# Mutations in a minibinder against EutS

The target is the bacterial microcompartment shell protein EutS.

Target sequence: MNKERIIQEFVPGKQVTLAHLIAHPGEELAKKIGVPDAGAIGIMTLTPGETAMIAGDLAMKAADVHIGFLDRFSGALVIYGTVGAVEEALLQTVSGLGRLLNFTLCELTKS

Starting binder: SKKRLIVKLEKAGNYADITLIRDNGKSLTMRYGADELDEAEQDLQNIVDRIEKIISNLIAITTEEDDDETITTYEFED

The predicted pose of the binder on its target:
């Protein structure tokens, strides 16, 4: 059951495919990403891609973060703020999508 | 009292925007080109359906038409 079913016939149509926090990205990386040099950058990718709008709303409700950008084609949401705020926003958004909308979740990763 | 959440689809000439707006003025916008209007309608419906599962209190649906603009607004009370 486990490993030989790495790719399921049914892939959940609702999932968080990435949730990642970049602590202290620095001026150059923040500029390349297109956001202010804040304490942290948060990145999520979601399927279906338009769900990034809901994730952005959930993130801004959860903590004092700002939206860097949102891309419906890739399902990407980029947020920024302090490390604590970005971490809280990512955790609460992932949890909310799972609890309220039955999304398949992923673990938060950090760098 | 309860907080408001608005989701609207604005169709104008050669593009459409879906905007999500909260009482505090914060908003999120996705833009669709002229050849993506059917996708915009589908995305609006998907977004509204998911928000309704979260909030469950849709209080108004309005449509306003102008010469070359159509705005459909869904208003939720959180």
């Amino acid at each position: 059951m486990n490993k030989e079913r790495i790719i399921q016939e049914f892939v959940p149509g609702k999932q968080v495919t990435l949730a990642h926090l970049i602590a202290h990205p620095g001026e150059e990386l923040a500029k390349k990403i297109g956001v202010p040099d804040a304490g942290a950058i948060g990145i999520m990718t979601l399927t279906p891609g338009e769900t990034a709008m809901i994730a952005g709303d959930l993130a801004m409700k959860a903590a004092d973060v700002h939206i860097g950008f949102l891309d419906r084609f890739s399902g990407a949401l980029v947020i920024y703020g302090t490390v604590g705020a970005v971490e809280e926003a990512l955790l609460q958004t992932v949890s909310g999508l799972g609890r309220l909308l039955n999304f398949t979740l992923c673990e938060l990763t950090k760098s | 009292s309860k907080k408001r959440l608005i989701v609207k689809l604005e169709k104008a000439g050669n593009y459409a925007d879906i905007t999500l707006i909260r009482d505090n003025g914060k908003s999120l916008t996705m833009r669709y080109g002229a050849d993506e209007l059917d996708e915009a309608e589908q995305d609006l419906q998907n977004i509204v359906d998911r928000i309704e599962k979260i909030i469950s209190n849709l209080i108004a649906i309005t449509t306003e038409e102008d010469d070359d603009e159509t705005i459909t607004t869904y208003e939720f009370e959180d």

All structures and binding effects described here were predicted by computation, and none is an experimental result.

Trial 1. I18→E + L20→F + R22→Y + E39→Q ranked far worse than the starting design, the first baseline. No reliable complex was predicted. Binder I18 and L20 had rested against target M53, while R22 and E39 formed salt bridges with target D57 and R72. Losing both bridges and placing a charge beside methionine may each have contributed.

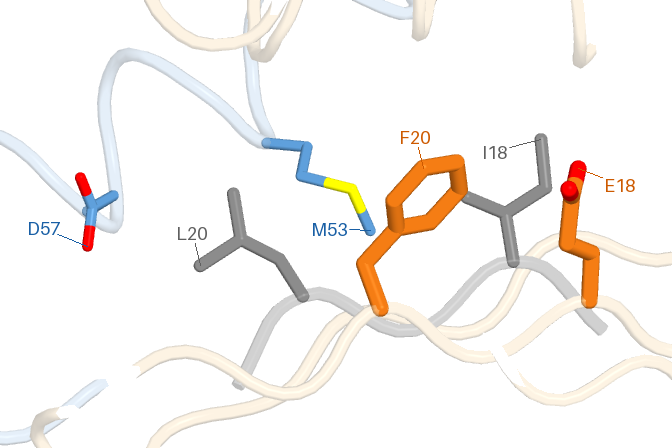
L20→F and I18→E overlaid on the earlier pose near target M53 and D57, with old side chains gray, new ones orange and target residues blue. In every panel, a dashed line is a polar contact in that particular model; a bond that most other predictions lack is treated as absent in the text.

Trial 2. I18→M + M30→F + I47→L + I54→N was predicted to diminish binding greatly, leaving the pose uncertain. The first three positions had all touched target M53, and binder I54 had met target L100 and L101. Asparagine is a poor partner for leucines, although its effect was not isolated.

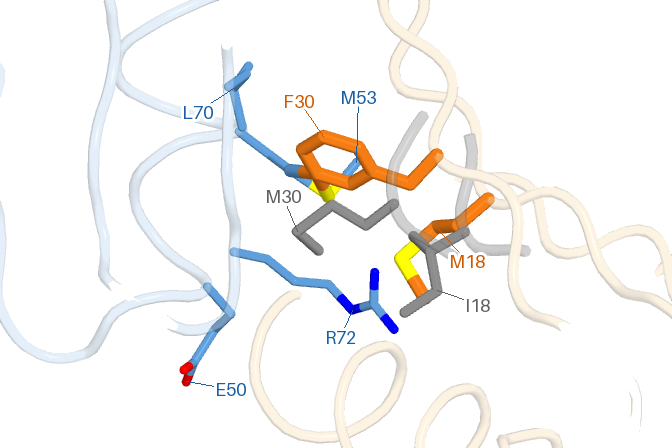
M30→F and I18→M with target E50, M53, L70 and R72.

Trial 3. With L20→E + E39→F + D43→V + D78→G, the design ranked far worse and had no dependable pose. Valine removed a like-charge pairing with target E50. However, the binder also gave up the acids that bridged to target R72 and K61, and position 20 became acidic beside target D57.

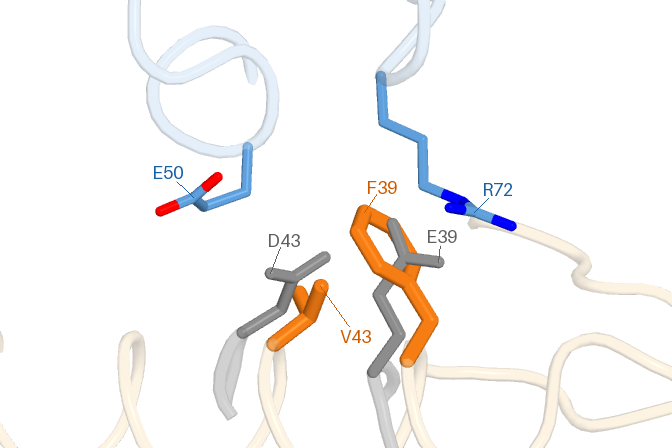
E39→F and D43→V overlaid on the earlier pose, near target E50 and R72.

Trial 4. M30→Q ranked worse. Methionine, on the binder's third strand, had touched target E50, M53, L70 and R72. Glutamine kept side-chain contact with M53 and L70 and hydrogen-bonded to the backbone of L70 and R72. Binder K26 gained a salt bridge to target D64, while binder L28 lost target I67. In this setting, the new polar bonds apparently did not repay the lost packing.

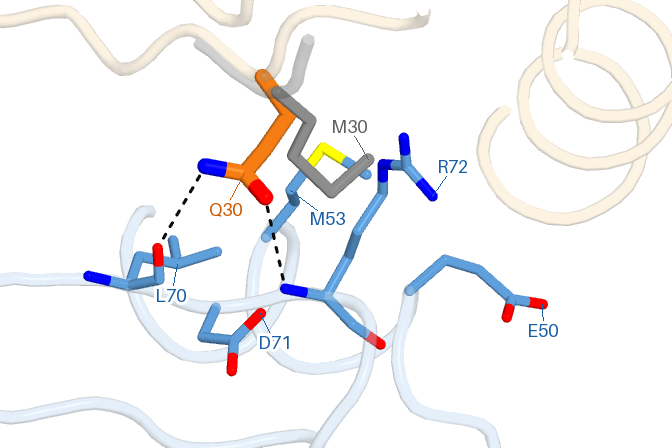
M30→Q with target E50, M53, L70, D71 and R72.

Trial 5. I18→V + S27→E + M30→E + I51→L was predicted to diminish binding sharply, and no trustworthy pose emerged. Binder S27 had made no lasting contact, and the changes at 18 and 51 were conservative. Glutamate at 30 was a plausible culprit, since it brought negative charge to a site bordered by target M53, L70 and E50.

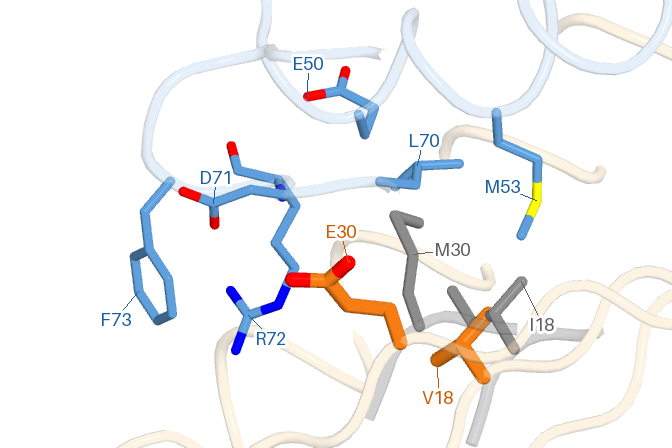
M30→E and I18→V overlaid on the earlier pose, near target E50, M53, L70, D71, R72 and F73.

Trial 6. I51→M was predicted to boost binding and became the baseline. This position on the binder's first helix lay against target I54 both before and after. A like-charge approach between binder K53 and target K14 disappeared. Flexible, unbranched methionine may have let the helix settle more comfortably, though the contacts did not establish this.

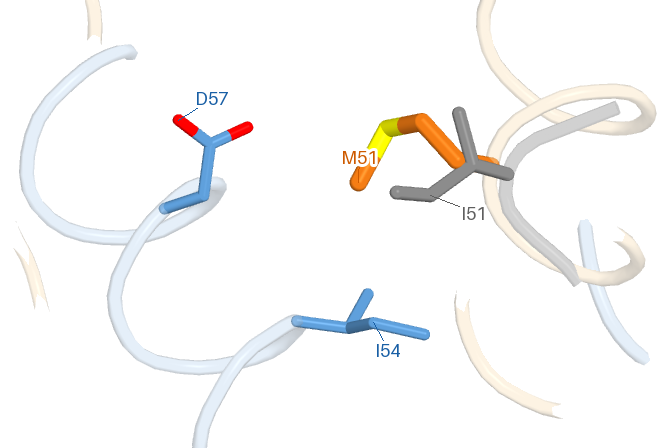
I51→M with target I54 and D57.

Trial 7. R22→S + E36→L + I47→P + R50→E ranked far worse, with no credible complex. Binder R22, E36 and R50 had formed salt bridges with target D57, R72 and E50, respectively, and the mutations removed the charges needed for them. Proline probably also disturbed the helix where binder I47 had met target E50, M53 and I54.

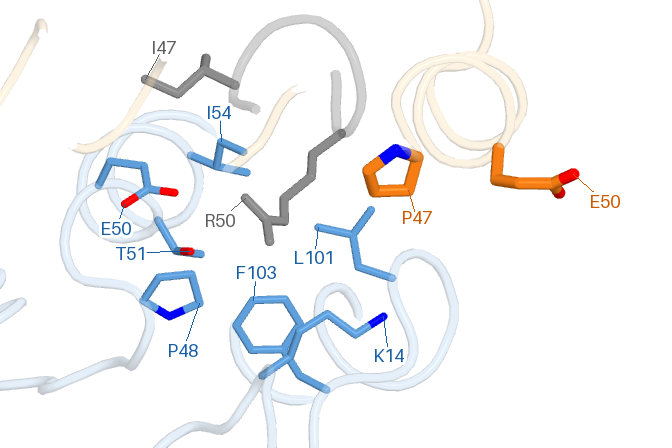
R50→E and I47→P overlaid on the earlier pose, near target K14, P48, E50, T51, I54, L101 and F103.

Trial 8. I54→L was predicted to diminish binding. Like isoleucine, leucine at this binder helix position touched target L100 and L101, so the contacts did not explain the drop. The two residues differ in branching, which suggested that shape mattered here as well as hydrophobicity.

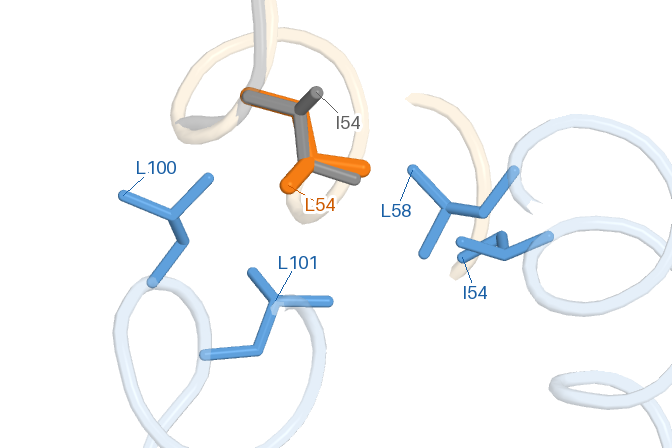
Binder I54→L with target I54, L58, L100 and L101.

Trial 9. L28→I + M30→Q + D67→G + E69→F ranked better, and all four mutations joined M51 in the baseline. Binder I28 kept contact with target M53, G56, D57, M60 and L70, but not I67. Q30 again hydrogen-bonded to the backbone of target L70 and R72, this time also lying against R72. Binder K26 gained the bridge to target D64, while binder L20 lost contact with D57. Positions 67 and 69 had no persistent target contact before or after. Since M30→Q alone had ranked worse, its value may have depended on M51 or the accompanying mutations, and none could be credited individually.

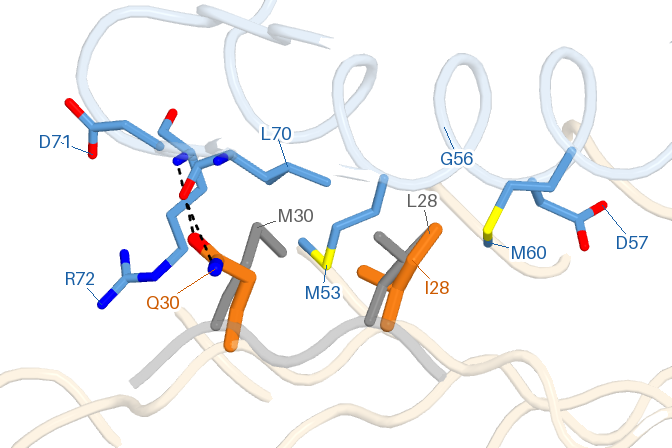
L28→I and M30→Q with target M53, G56, D57, M60, L70, D71 and R72.

Trial 10. R22→H + Q30→E + I47→Y + I54→G ranked far worse and yielded no convincing pose. Charged glutamate cannot donate hydrogen bonds as the amide of Q30 can. Glycine removed the side chain that had met target L58, L100 and L101. The bridge to target D57 and the fit at binder position 47 may also have suffered.

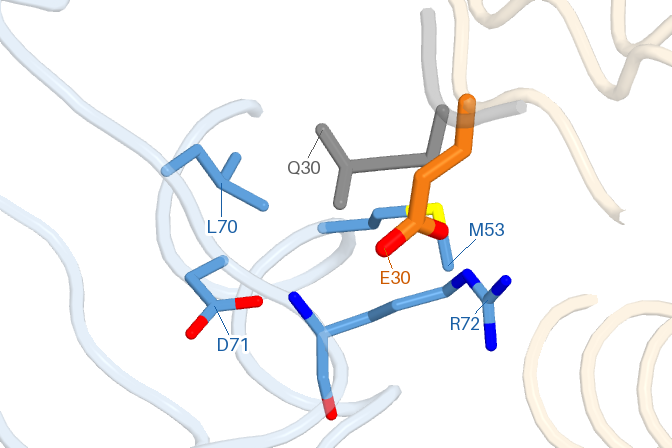
Q30→E overlaid on the earlier pose, near target M53, L70, D71 and R72.

Trial 11. L5→E was predicted to diminish binding severely, and the binder could not be placed reliably. On the first strand, L5 had only grazed target D57. Glutamate may have repelled that aspartate or destabilized the binder's own fold. A marginal contact was evidently no guarantee that a position could change freely.

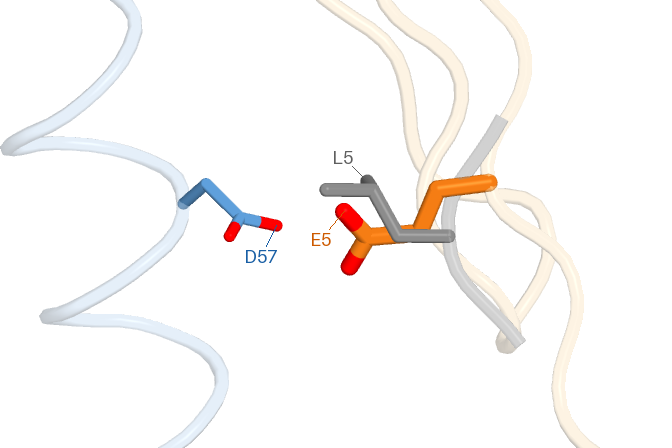
L5→E overlaid on the earlier pose, near target D57.

Trial 12. For Q30→R + E36→K + N46→Q + D78→E, the ranking was far worse and the pose unresolved. Binder Q30 and loop residue E36 had both engaged target R72, so making them positive probably introduced repulsion. The milder changes lengthened the side chains that had bonded to target E50 and K61.

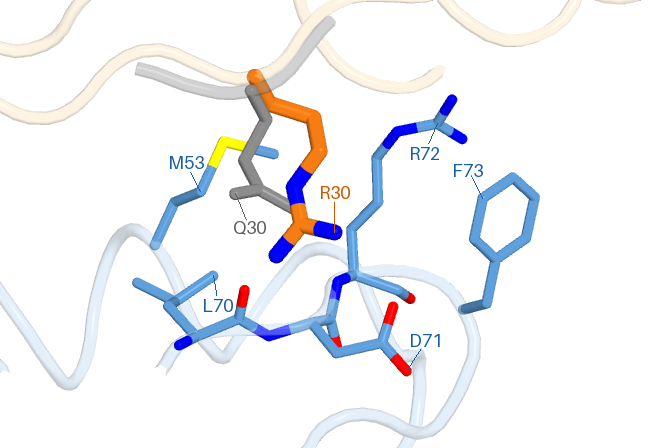
Q30→R overlaid on the earlier pose, near target M53, L70, D71, R72 and F73.

Trial 13. I28→V + R31→Y + D43→E + K53→E ranked far worse. The smaller valine kept target M53 and L70 but lost G56, D57 and M60. Binder Y31 lacked the backbone hydrogen bond that R31 had made to target R72, and Q30 lost its hold on target L70. Binder E43 gained a salt bridge to R72, and E53 still touched target L101. The new bridge seemingly could not offset a loosened third strand.

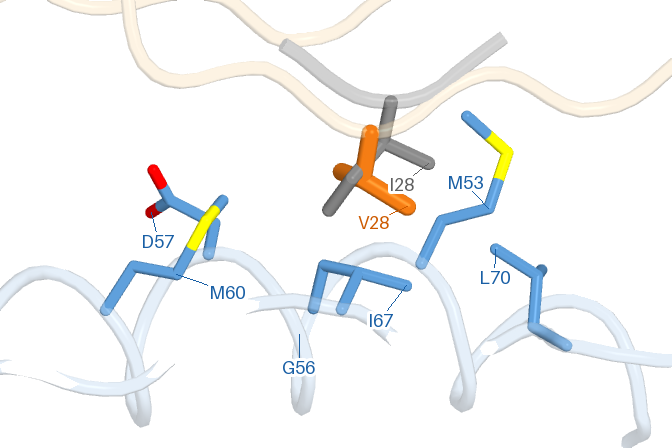
I28→V with target M53, G56, D57, M60, I67 and L70.

Trial 14. I47→L ranked worse, although leucine still touched target E50, M53 and I54. The losses lay elsewhere: binder K26, I28 and I54 parted from target D64, L70 and L58, respectively. The altered branching may have nudged the binder enough to loosen distant contacts.

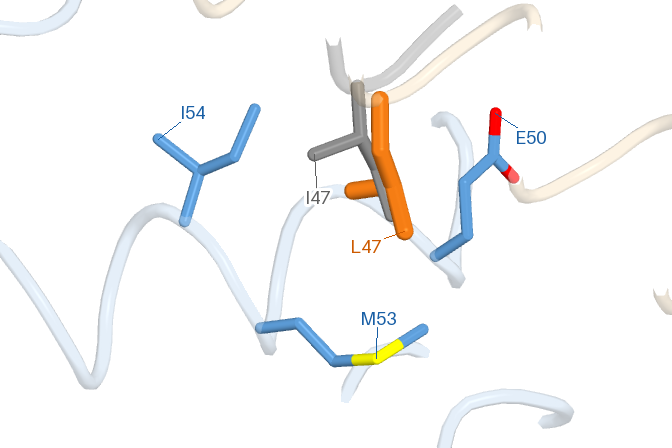
I47→L with target E50, M53 and I54.

Trial 15. R22→N + I28→F + D43→K + N46→W was predicted to diminish binding greatly, and no well-defined complex formed. Lysine could in principle have paired with target E50. Against that, phenylalanine may have crowded the site around target G56, tryptophan replaced a small hydrogen-bonding partner of E50, and asparagine could not keep the salt bridge to target D57.

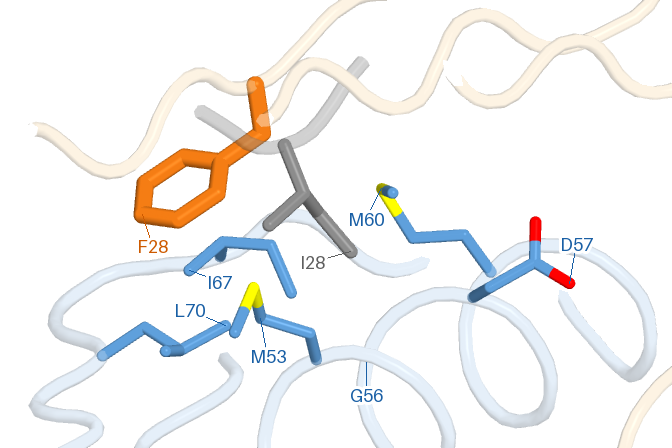
I28→F overlaid on the earlier pose, near target M53, G56, D57, M60, I67 and L70.

Trial 16. R22→T + I28→P + Y32→F + I54→A ranked far worse, and the binder adopted a different pose. Binder T22 touched target M53 and D57 without a salt bridge, P28 only brushed target L70, and F32 lost target R72. Binder A54 left the target's leucines for P48 and a backbone hydrogen bond to K14. Proline in the strand and a shortened helix side chain probably weakened both anchors of the original arrangement.

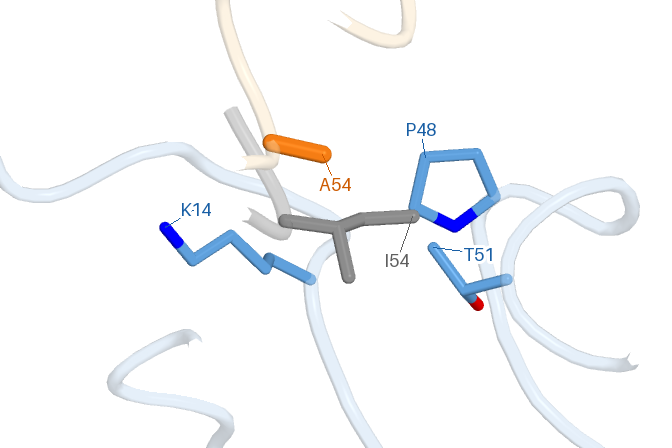
I54→A with the old binder overlaid on the new pose, near target K14, P48 and T51.

The best design was that of trial 9, carrying L28→I + M30→Q + I51→M + D67→G + E69→F. It ranked far better than the start, and its interface was predicted with confidence.

Final binder: SKKRLIVKLEKAGNYADITLIRDNGKSITQRYGADELDEAEQDLQNIVDRMEKIISNLIAITTEEDGDFTITTYEFED

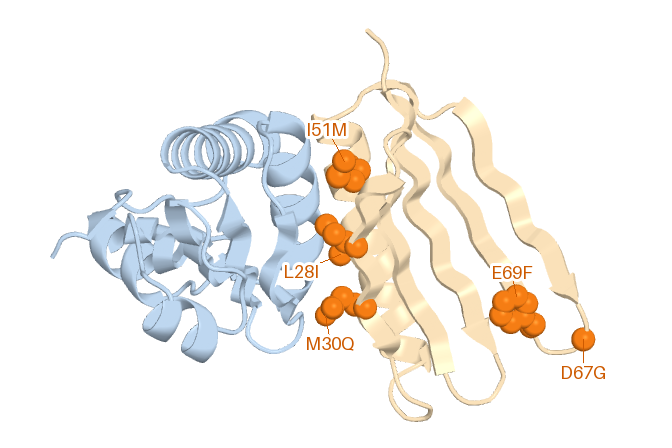
The final complex, with the target pale blue, the binder pale orange and side chains that differ from the start as orange spheres.

The predictions favor a binder that covers the hydrophobic surface of EutS with well-fitted aliphatic side chains. Binder I18, L20, I28 and I47 surrounded target M53, with I28 also reaching M60 and L70. Binder M51 met target I54, and binder I54 met target L58, L100 and L101. Single mutations favored methionine over isoleucine at 51, and isoleucine over leucine at 47 and 54. Glutamine at 30 bonded to the target backbone but was favored only in combination.

Around this core, the favored design offered complementary charges: binder E36 and E39 for target R72, R22 for D57, K26 for D64, R50 for E50 and D78 for K61. The separate worth of these pairs was not tested. The predictions argue against glutamate at binder position 5. Less directly, since these came in groups, they argue against charge at 30, proline in the contacting strand or helix, and smaller side chains at 28 and 54.